# Fitting a helical minibinder to an AIG2-like protein

The target is a gamma-glutamylcyclotransferase, an AIG2-like protein from Eubacteriales. Its binding site spans a loop near the N terminus, one side of a helix and several strands, and mixes nonpolar side chains with charged ones.

Target sequence: MFYKKMKKRTTHLPLLYFAYGSNLHKEQMQIRCPDSVPLCRATVYDYILTFRGNRRGVGVADIIPTNKSQVEGALYRVSLRDLRNLDRYEGYPTLYRRYPIEVETEDGIKEAFVYRMNEEFTFAPPYEKYFHTISEGYDHWGINEEDLLTARQKVTNLILGKKAN

The starting minibinder, 84 residues long: MDIDDDDETKSKKEIAKLMKKEAKKYIKKNGGKLSLLSEDYLDELVEFFVTDGDVEFFLALLRMVLKQAAEDDDDDDDDDDDDE

At the outset, the binder's second helix lays Y41, L45 and F48 against target L80 and its surroundings. The third helix runs from F57, beside target R98 and F113, to Q68, beside target P14.

All structures and binding outcomes here are computed, and none has been tested by experiment. Each design is made from, and compared with, the best one so far, called the working design.

## Y41Q, M64I and Q68E

Computed against the starting binder, Y to Q at position 41, M to I at position 64 and Q to E at position 68 are together positive for binding. Q41 keeps the tyrosine's contact with target L13 but gives up L80. In a shifted pose, I64 still meets target E111 and A112, E68 still meets target P14, and both now reach target L16. Covering that leucine may help, although no swap can be credited alone. This becomes the working design.

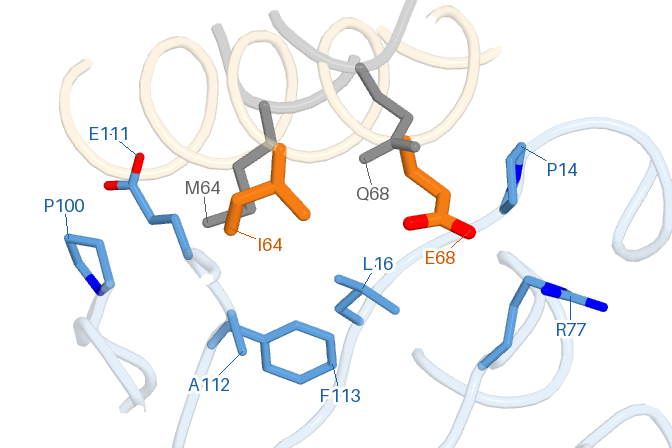
M64I and Q68E near target P14, L16, E111 and A112, with old side chains in gray, new ones in orange and target residues in blue. Each close-up shows one of several predicted models, with close polar atoms joined by dashes; the description keeps to bonds found in a majority of the models.

## E47K, F57W and R63M

From what the model says, E to K at position 47, F to W at position 57 and R to M at position 63 likely diminish binding greatly. No reliable placement emerges, so only the old contacts offer clues. Tryptophan may be too large for the space F57 occupies against target R98, Y99 and F113, and methionine cannot reproduce R63's salt bridge to target E111. E47 has no stable contact to lose. The swaps are dropped.

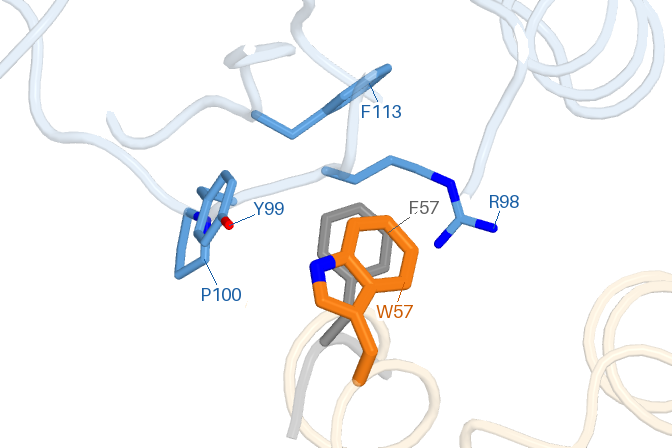
F57W beside target R98, Y99, P100 and F113.

## E44Y, F49Q and E68M

If the binder takes E to Y at position 44, F to Q at position 49 and E to M at position 68, it is expected to bind much less strongly. In the working design, which stands, E68 rests on target P14 and L16, while E44 and F49 only graze the surface. The new pose is uncertain, and so is the cause, though losing F49 could weaken the binder's own packing.

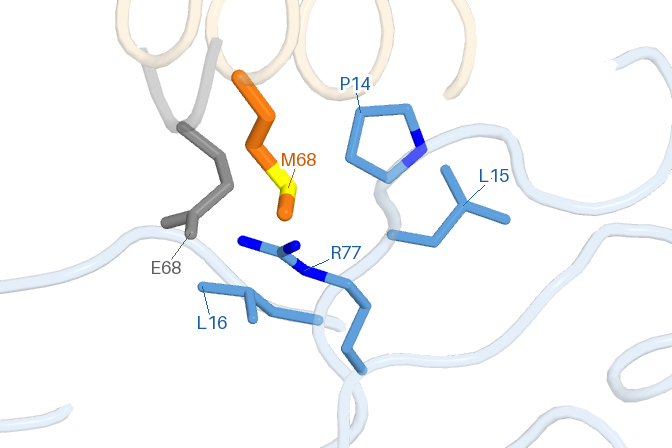
E68M beside target P14, L15, L16 and R77.

## D6I, L45F and I64N

Predicted affinity falls sharply following D to I at position 6, L to F at position 45 and I to N at position 64. The pose moves, and F45 trades target L80 for L15. N64 hydrogen-bonds to the backbone of target E111 but loses the isoleucine's packing against target L16 and A112. Position 6 stays outside the interface. The new hydrogen bond seems a poor return for the lost nonpolar fit, and nothing is kept.

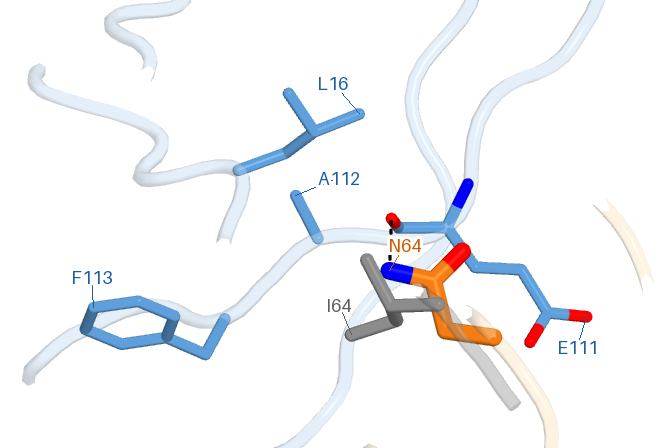
I64N among target L16, E111, A112 and F113.

## L45G, E47D and K67W

Computed against the working design, L to G at position 45, E to D at position 47 and K to W at position 67 are negative for binding. Glycine surrenders most of the leucine's hold on target L13 and L80. W67 lies against target E102 and E111, without the lysine's salt bridge to the latter, and position 47 remains unengaged.

As the binder resettles, F49 gains target L80 and L83 and D54 pairs with target R98, but E68 leaves target P14 and L16. The gains apparently fall short of the losses, and the design is set aside.

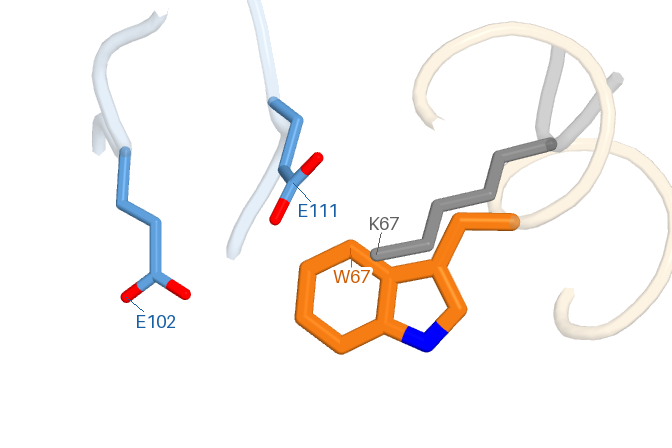
K67W beside target E102 and E111.

## E68D and E71D

The model suggests that E to D at positions 68 and 71 likely diminishes binding. Both swaps keep the charge and shorten the side chain by one carbon. D68 loses target L16 and only brushes P14, while D71 loses the salt bridge to target K110. Reach therefore seems to matter here. The altered pose lets D54 pair with target R98, but the glutamates stay in the working design.

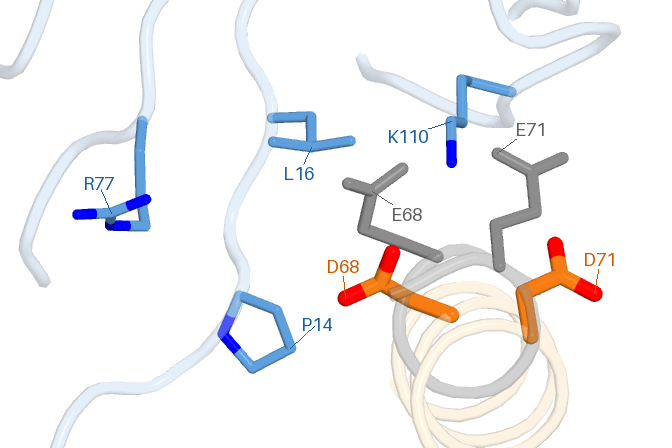
E68D and E71D near target P14, L16, R77 and K110.

## Q41N, D43F and E44Q

With Q to N at position 41, D to F at position 43 and E to Q at position 44, the binder is predicted to bind far less strongly. The pose changes, with N41 keeping target L13 and hydrogen-bonding to the backbone of target T10, and D54 pairing with target R98. Position 43 still has no lasting contact, and position 44 still skims target L13 and L80. These contacts do not explain the decline. The swaps are discarded.

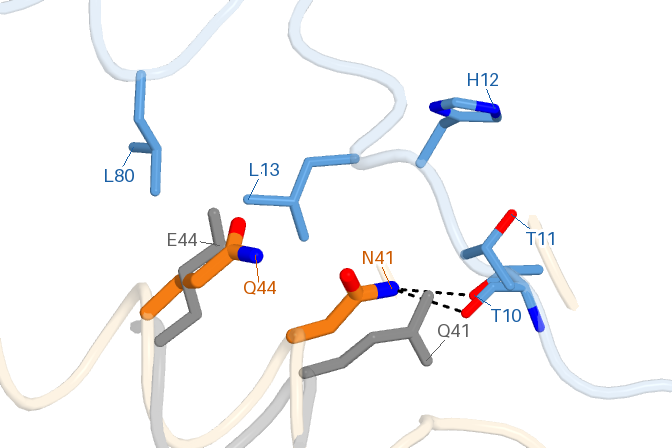
Q41N and E44Q near target T10, L13 and L80, with the old binder overlaid on the new pose.

## D43L, F48M and E68M

Modelled affinity decreases steeply after D to L at position 43, F to M at position 48 and E to M at position 68, and the variant cannot be placed with confidence. In the working design, F48 covers target L80, L83 and R84, E68 meets target P14 and L16, and D43 is free. Flexible methionine may substitute poorly for a flat ring, although E68M, shared with an earlier large loss, is also suspect. None carries forward.

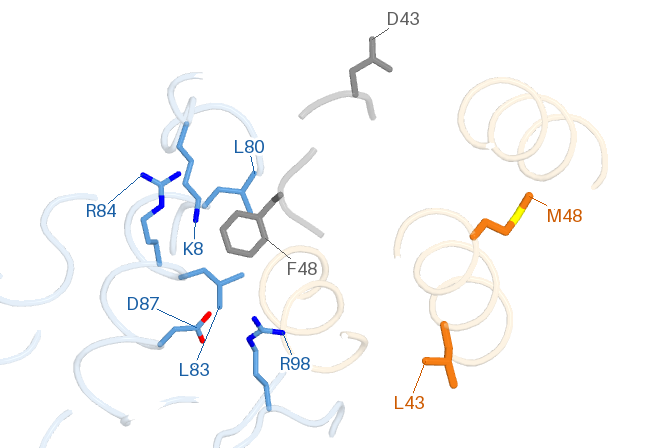
F48M and D43L, overlaid on the earlier pose, near target K8, L80, L83 and R84.

## M19L, A60T and V65A

In the computed comparison, M to L at position 19, A to T at position 60 and V to A at position 65 are positive for binding. T60 stays on target P100 with a larger side chain. The smaller A65 keeps target P14 and exchanges L15 for L13, and position 19 lies off the interface.

Elsewhere, L37 gains target L13, D54 pairs with target R98, F57 trades target Y99 for L83, and D52 lets go of target Y92. Less bulk at position 65 may let the helices seat better, but the swaps are not separated. All three enter the working design.

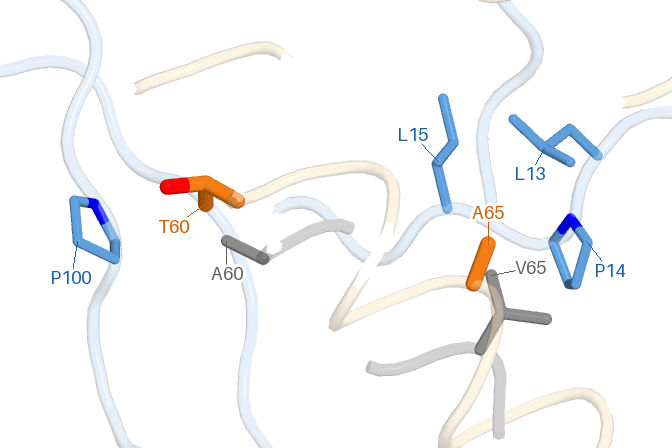
V65A and A60T beside target L13, P14, L15 and P100.

## D2T, L36T and D78I

According to the model, D to T at position 2, L to T at position 36 and D to I at position 78 likely have little effect on binding. None of these loop positions holds the target before or after, since L36 has already lost its starting contact with target H12. The working design is unchanged.

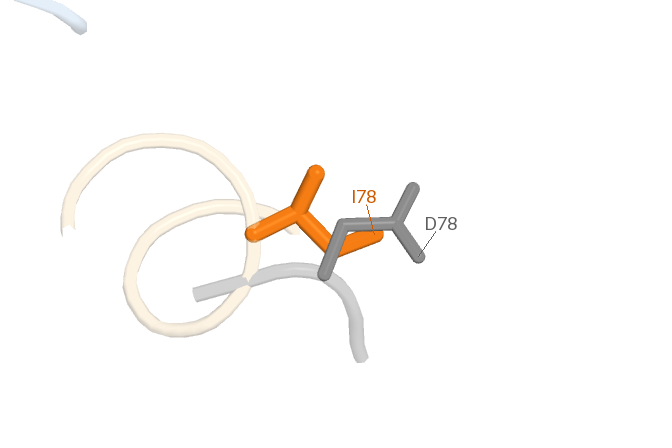
D78I, with no target residue close enough to draw.

## I15K and L42F

If the binder receives I to K at position 15 and L to F at position 42, it is expected to bind more strongly. Neither position, in the first and second helix respectively, touches the target consistently in either design, so contacts give no explanation. An effect on how the binder's helices fit together is possible. Both swaps join the working design.

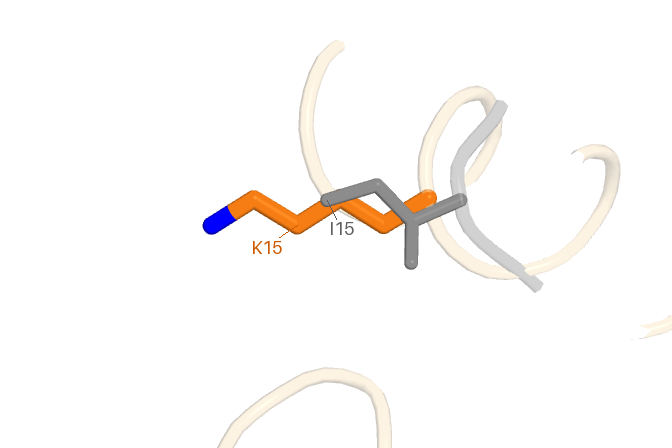
I15K, with no target residue within drawing range.

## K24R, D78I and D80L

Predicted affinity is roughly maintained following K to R at position 24, D to I at position 78 and D to L at position 80. The first swap conserves charge in the first helix, and the others remove charge from the acidic tail. Neither old nor new residues engage the target, which fits the flat result. They are not adopted.

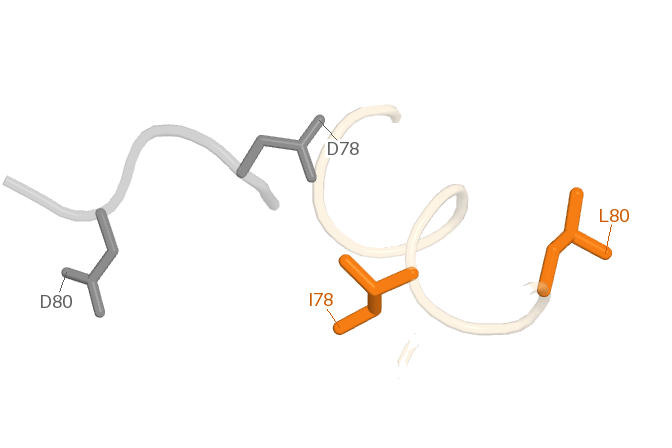
D78I and D80L, with the old binder overlaid on the new pose and no target residue nearby.

## D54E, F57L and A65L

Computed against the working design, D to E at position 54, F to L at position 57 and A to L at position 65 are strongly negative for binding. E54 keeps the salt bridge to target R98 and adds a hydrogen bond to target Y92. L57 exchanges target L83 for Y99 and P100, while L65 loses target L13 and P14.

In the displaced pose, E44 pairs with target R84, but L37 and Q41 leave target L13, and L61 slides from target L15 to P14. Bulk at position 65 may be levering the binder off this loop. The design is dropped.

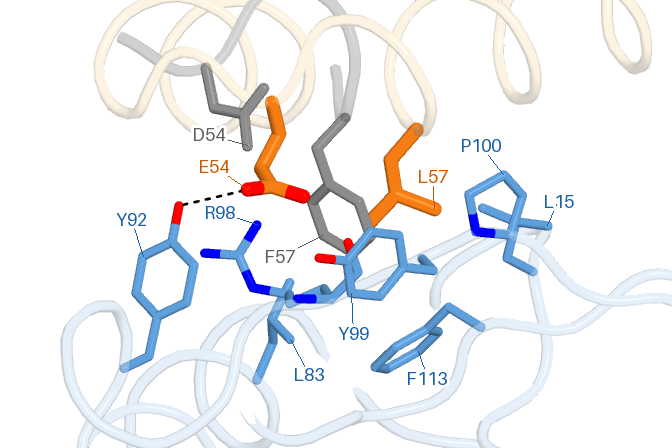
F57L and D54E among target L83, Y92, R98, Y99, P100 and F113.

## S35R and E47A

From what the model says, S to R at position 35 and E to A at position 47 likely weaken binding. Neither the loop position nor the helical one has a steady partner on the target, before or after. The salt bridge from D54 to target R98 disappears, which suggests an indirect effect. The working design stands.

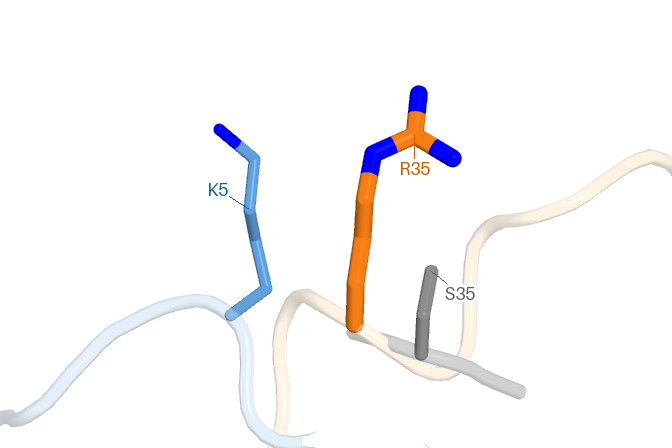
S35R near target K5.

## F57V and A65P

Given F to V at position 57 and A to P at position 65, the binder is predicted to bind much more weakly, and its pose is unresolved. Valine is probably too short to span target L83, R98 and F113 as F57 does. Proline lacks a backbone NH and may distort the third helix where A65 meets target L13 and P14. Neither is retained.

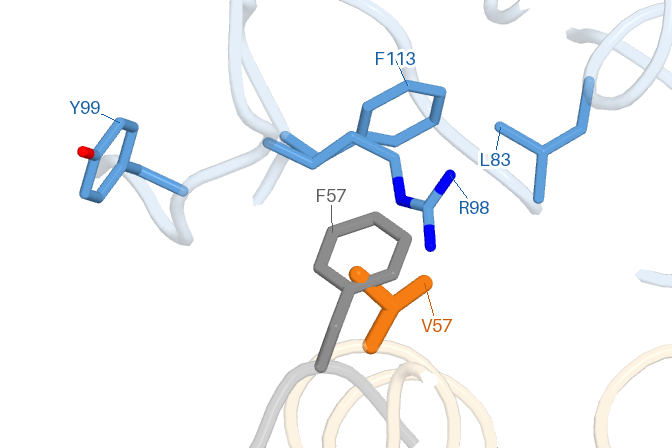
F57V beside target L83, R98, Y99 and F113.

## E44Y and F48I

Expected affinity drops far below that of the working design after E to Y at position 44 and F to I at position 48. The model finds no dependable arrangement. Both original residues lie against target L80, with F48 extending to target L83 and R84. Branched isoleucine may fail to cover that patch, and tyrosine may crowd it. The swaps are left behind.

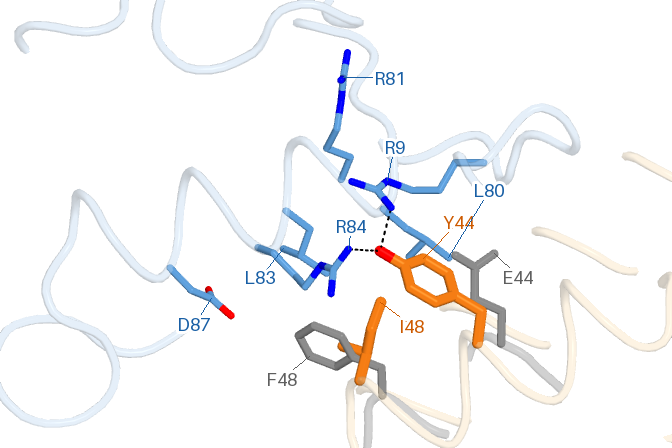
F48I and E44Y near target L80, R81, L83 and R84.

## F57Y, R63H and A69W

As computed, F to Y at position 57, R to H at position 63 and A to W at position 69 are heavily negative for binding, with no trustworthy pose. Tyrosine brings a hydroxyl to the ring's seat on target L83, R98 and F113, where it may lack a partner. Histidine is unlikely to preserve the salt bridge to target E111, and tryptophan adds bulk where alanine just grazes target P14. Any of these could contribute, and none is kept.

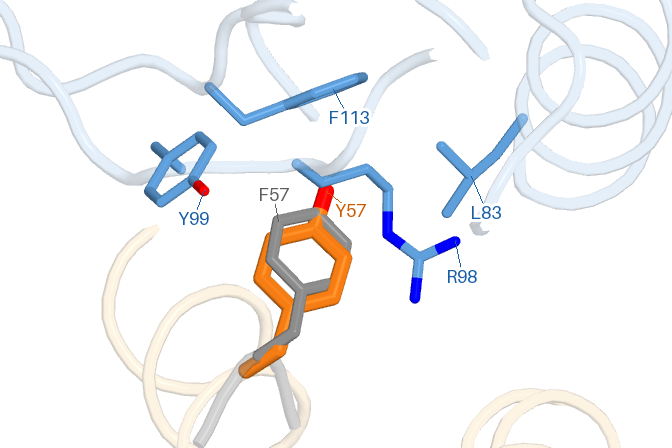
F57Y beside target L83, R98, Y99 and F113.

## K21E and S35R

The model indicates that K to E at position 21 and S to R at position 35 likely diminish binding severely. Neither position has a lasting target contact in either design, yet the pose moves. F57 loses target L83, T60 loses target P100 and L61 loses target F113, while D52 gains a hydrogen bond to target Y92. The lost packing may account for the decline, though how the swaps cause it is unclear. The working design stays.

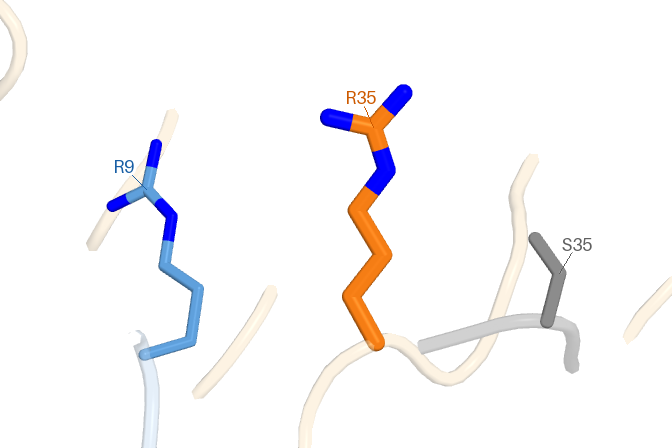
S35R near target R9, with the old binder overlaid on the new pose.

## The resulting binder

The best design overall is the working design formed by I15K and L42F, which also carries Y41Q, M64I, Q68E, M19L, A60T and V65A. It is predicted to bind far better than the start, through a confidently modelled interface.

Final sequence: MDIDDDDETKSKKEKAKLLKKEAKKYIKKNGGKLSLLSEDQFDELVEFFVTDGDVEFFLTLLRIALKEAAEDDDDDDDDDDDDE

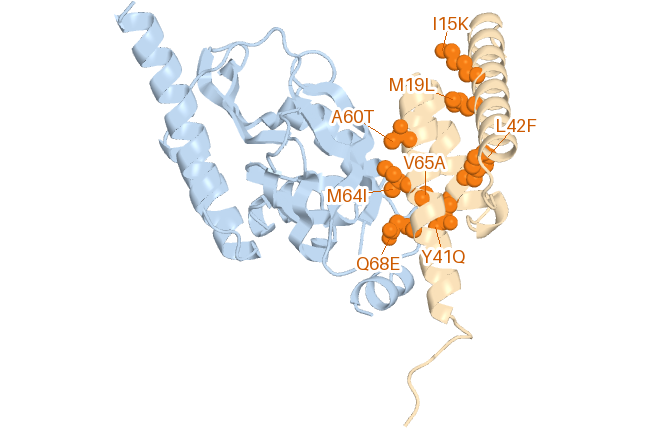
The whole final complex, with the target in pale blue, the binder in pale orange and side chains that differ from the start as orange spheres.

## What this target wants from a binder

The predictions favor a nonpolar center supplied by two helices. One places L45 on target L13 and L80, and F48 on target L80, L83 and R84. The other places F57 on target L83, R98 and F113, with aliphatic L61 and I64 over the patch around target L15 and F113. Every design that replaces F48 or F57 fares far worse, although always with other swaps present. Small residues appear to suit position 60, against target P100, and position 65, against target L13 and P14.

Around this center, the predictions favor polar side chains with enough reach and complementary charge. Q41 hydrogen-bonds to the backbone of target T11 and H12. D52 and D54 pair with target R98, R63 and K67 with target E111, E68 with target R77 and K110, and E71 with target K110.

The modelled losses argue against shortening the glutamates at positions 68 and 71 together. They also cast doubt on glycine or phenylalanine at 45, asparagine at 64, leucine or proline at 65, and methionine at 68. The tail seems tolerant, but other positions outside the interface deserve care: K15 with F42 improves predicted binding, while both designs with arginine at position 35 lower it.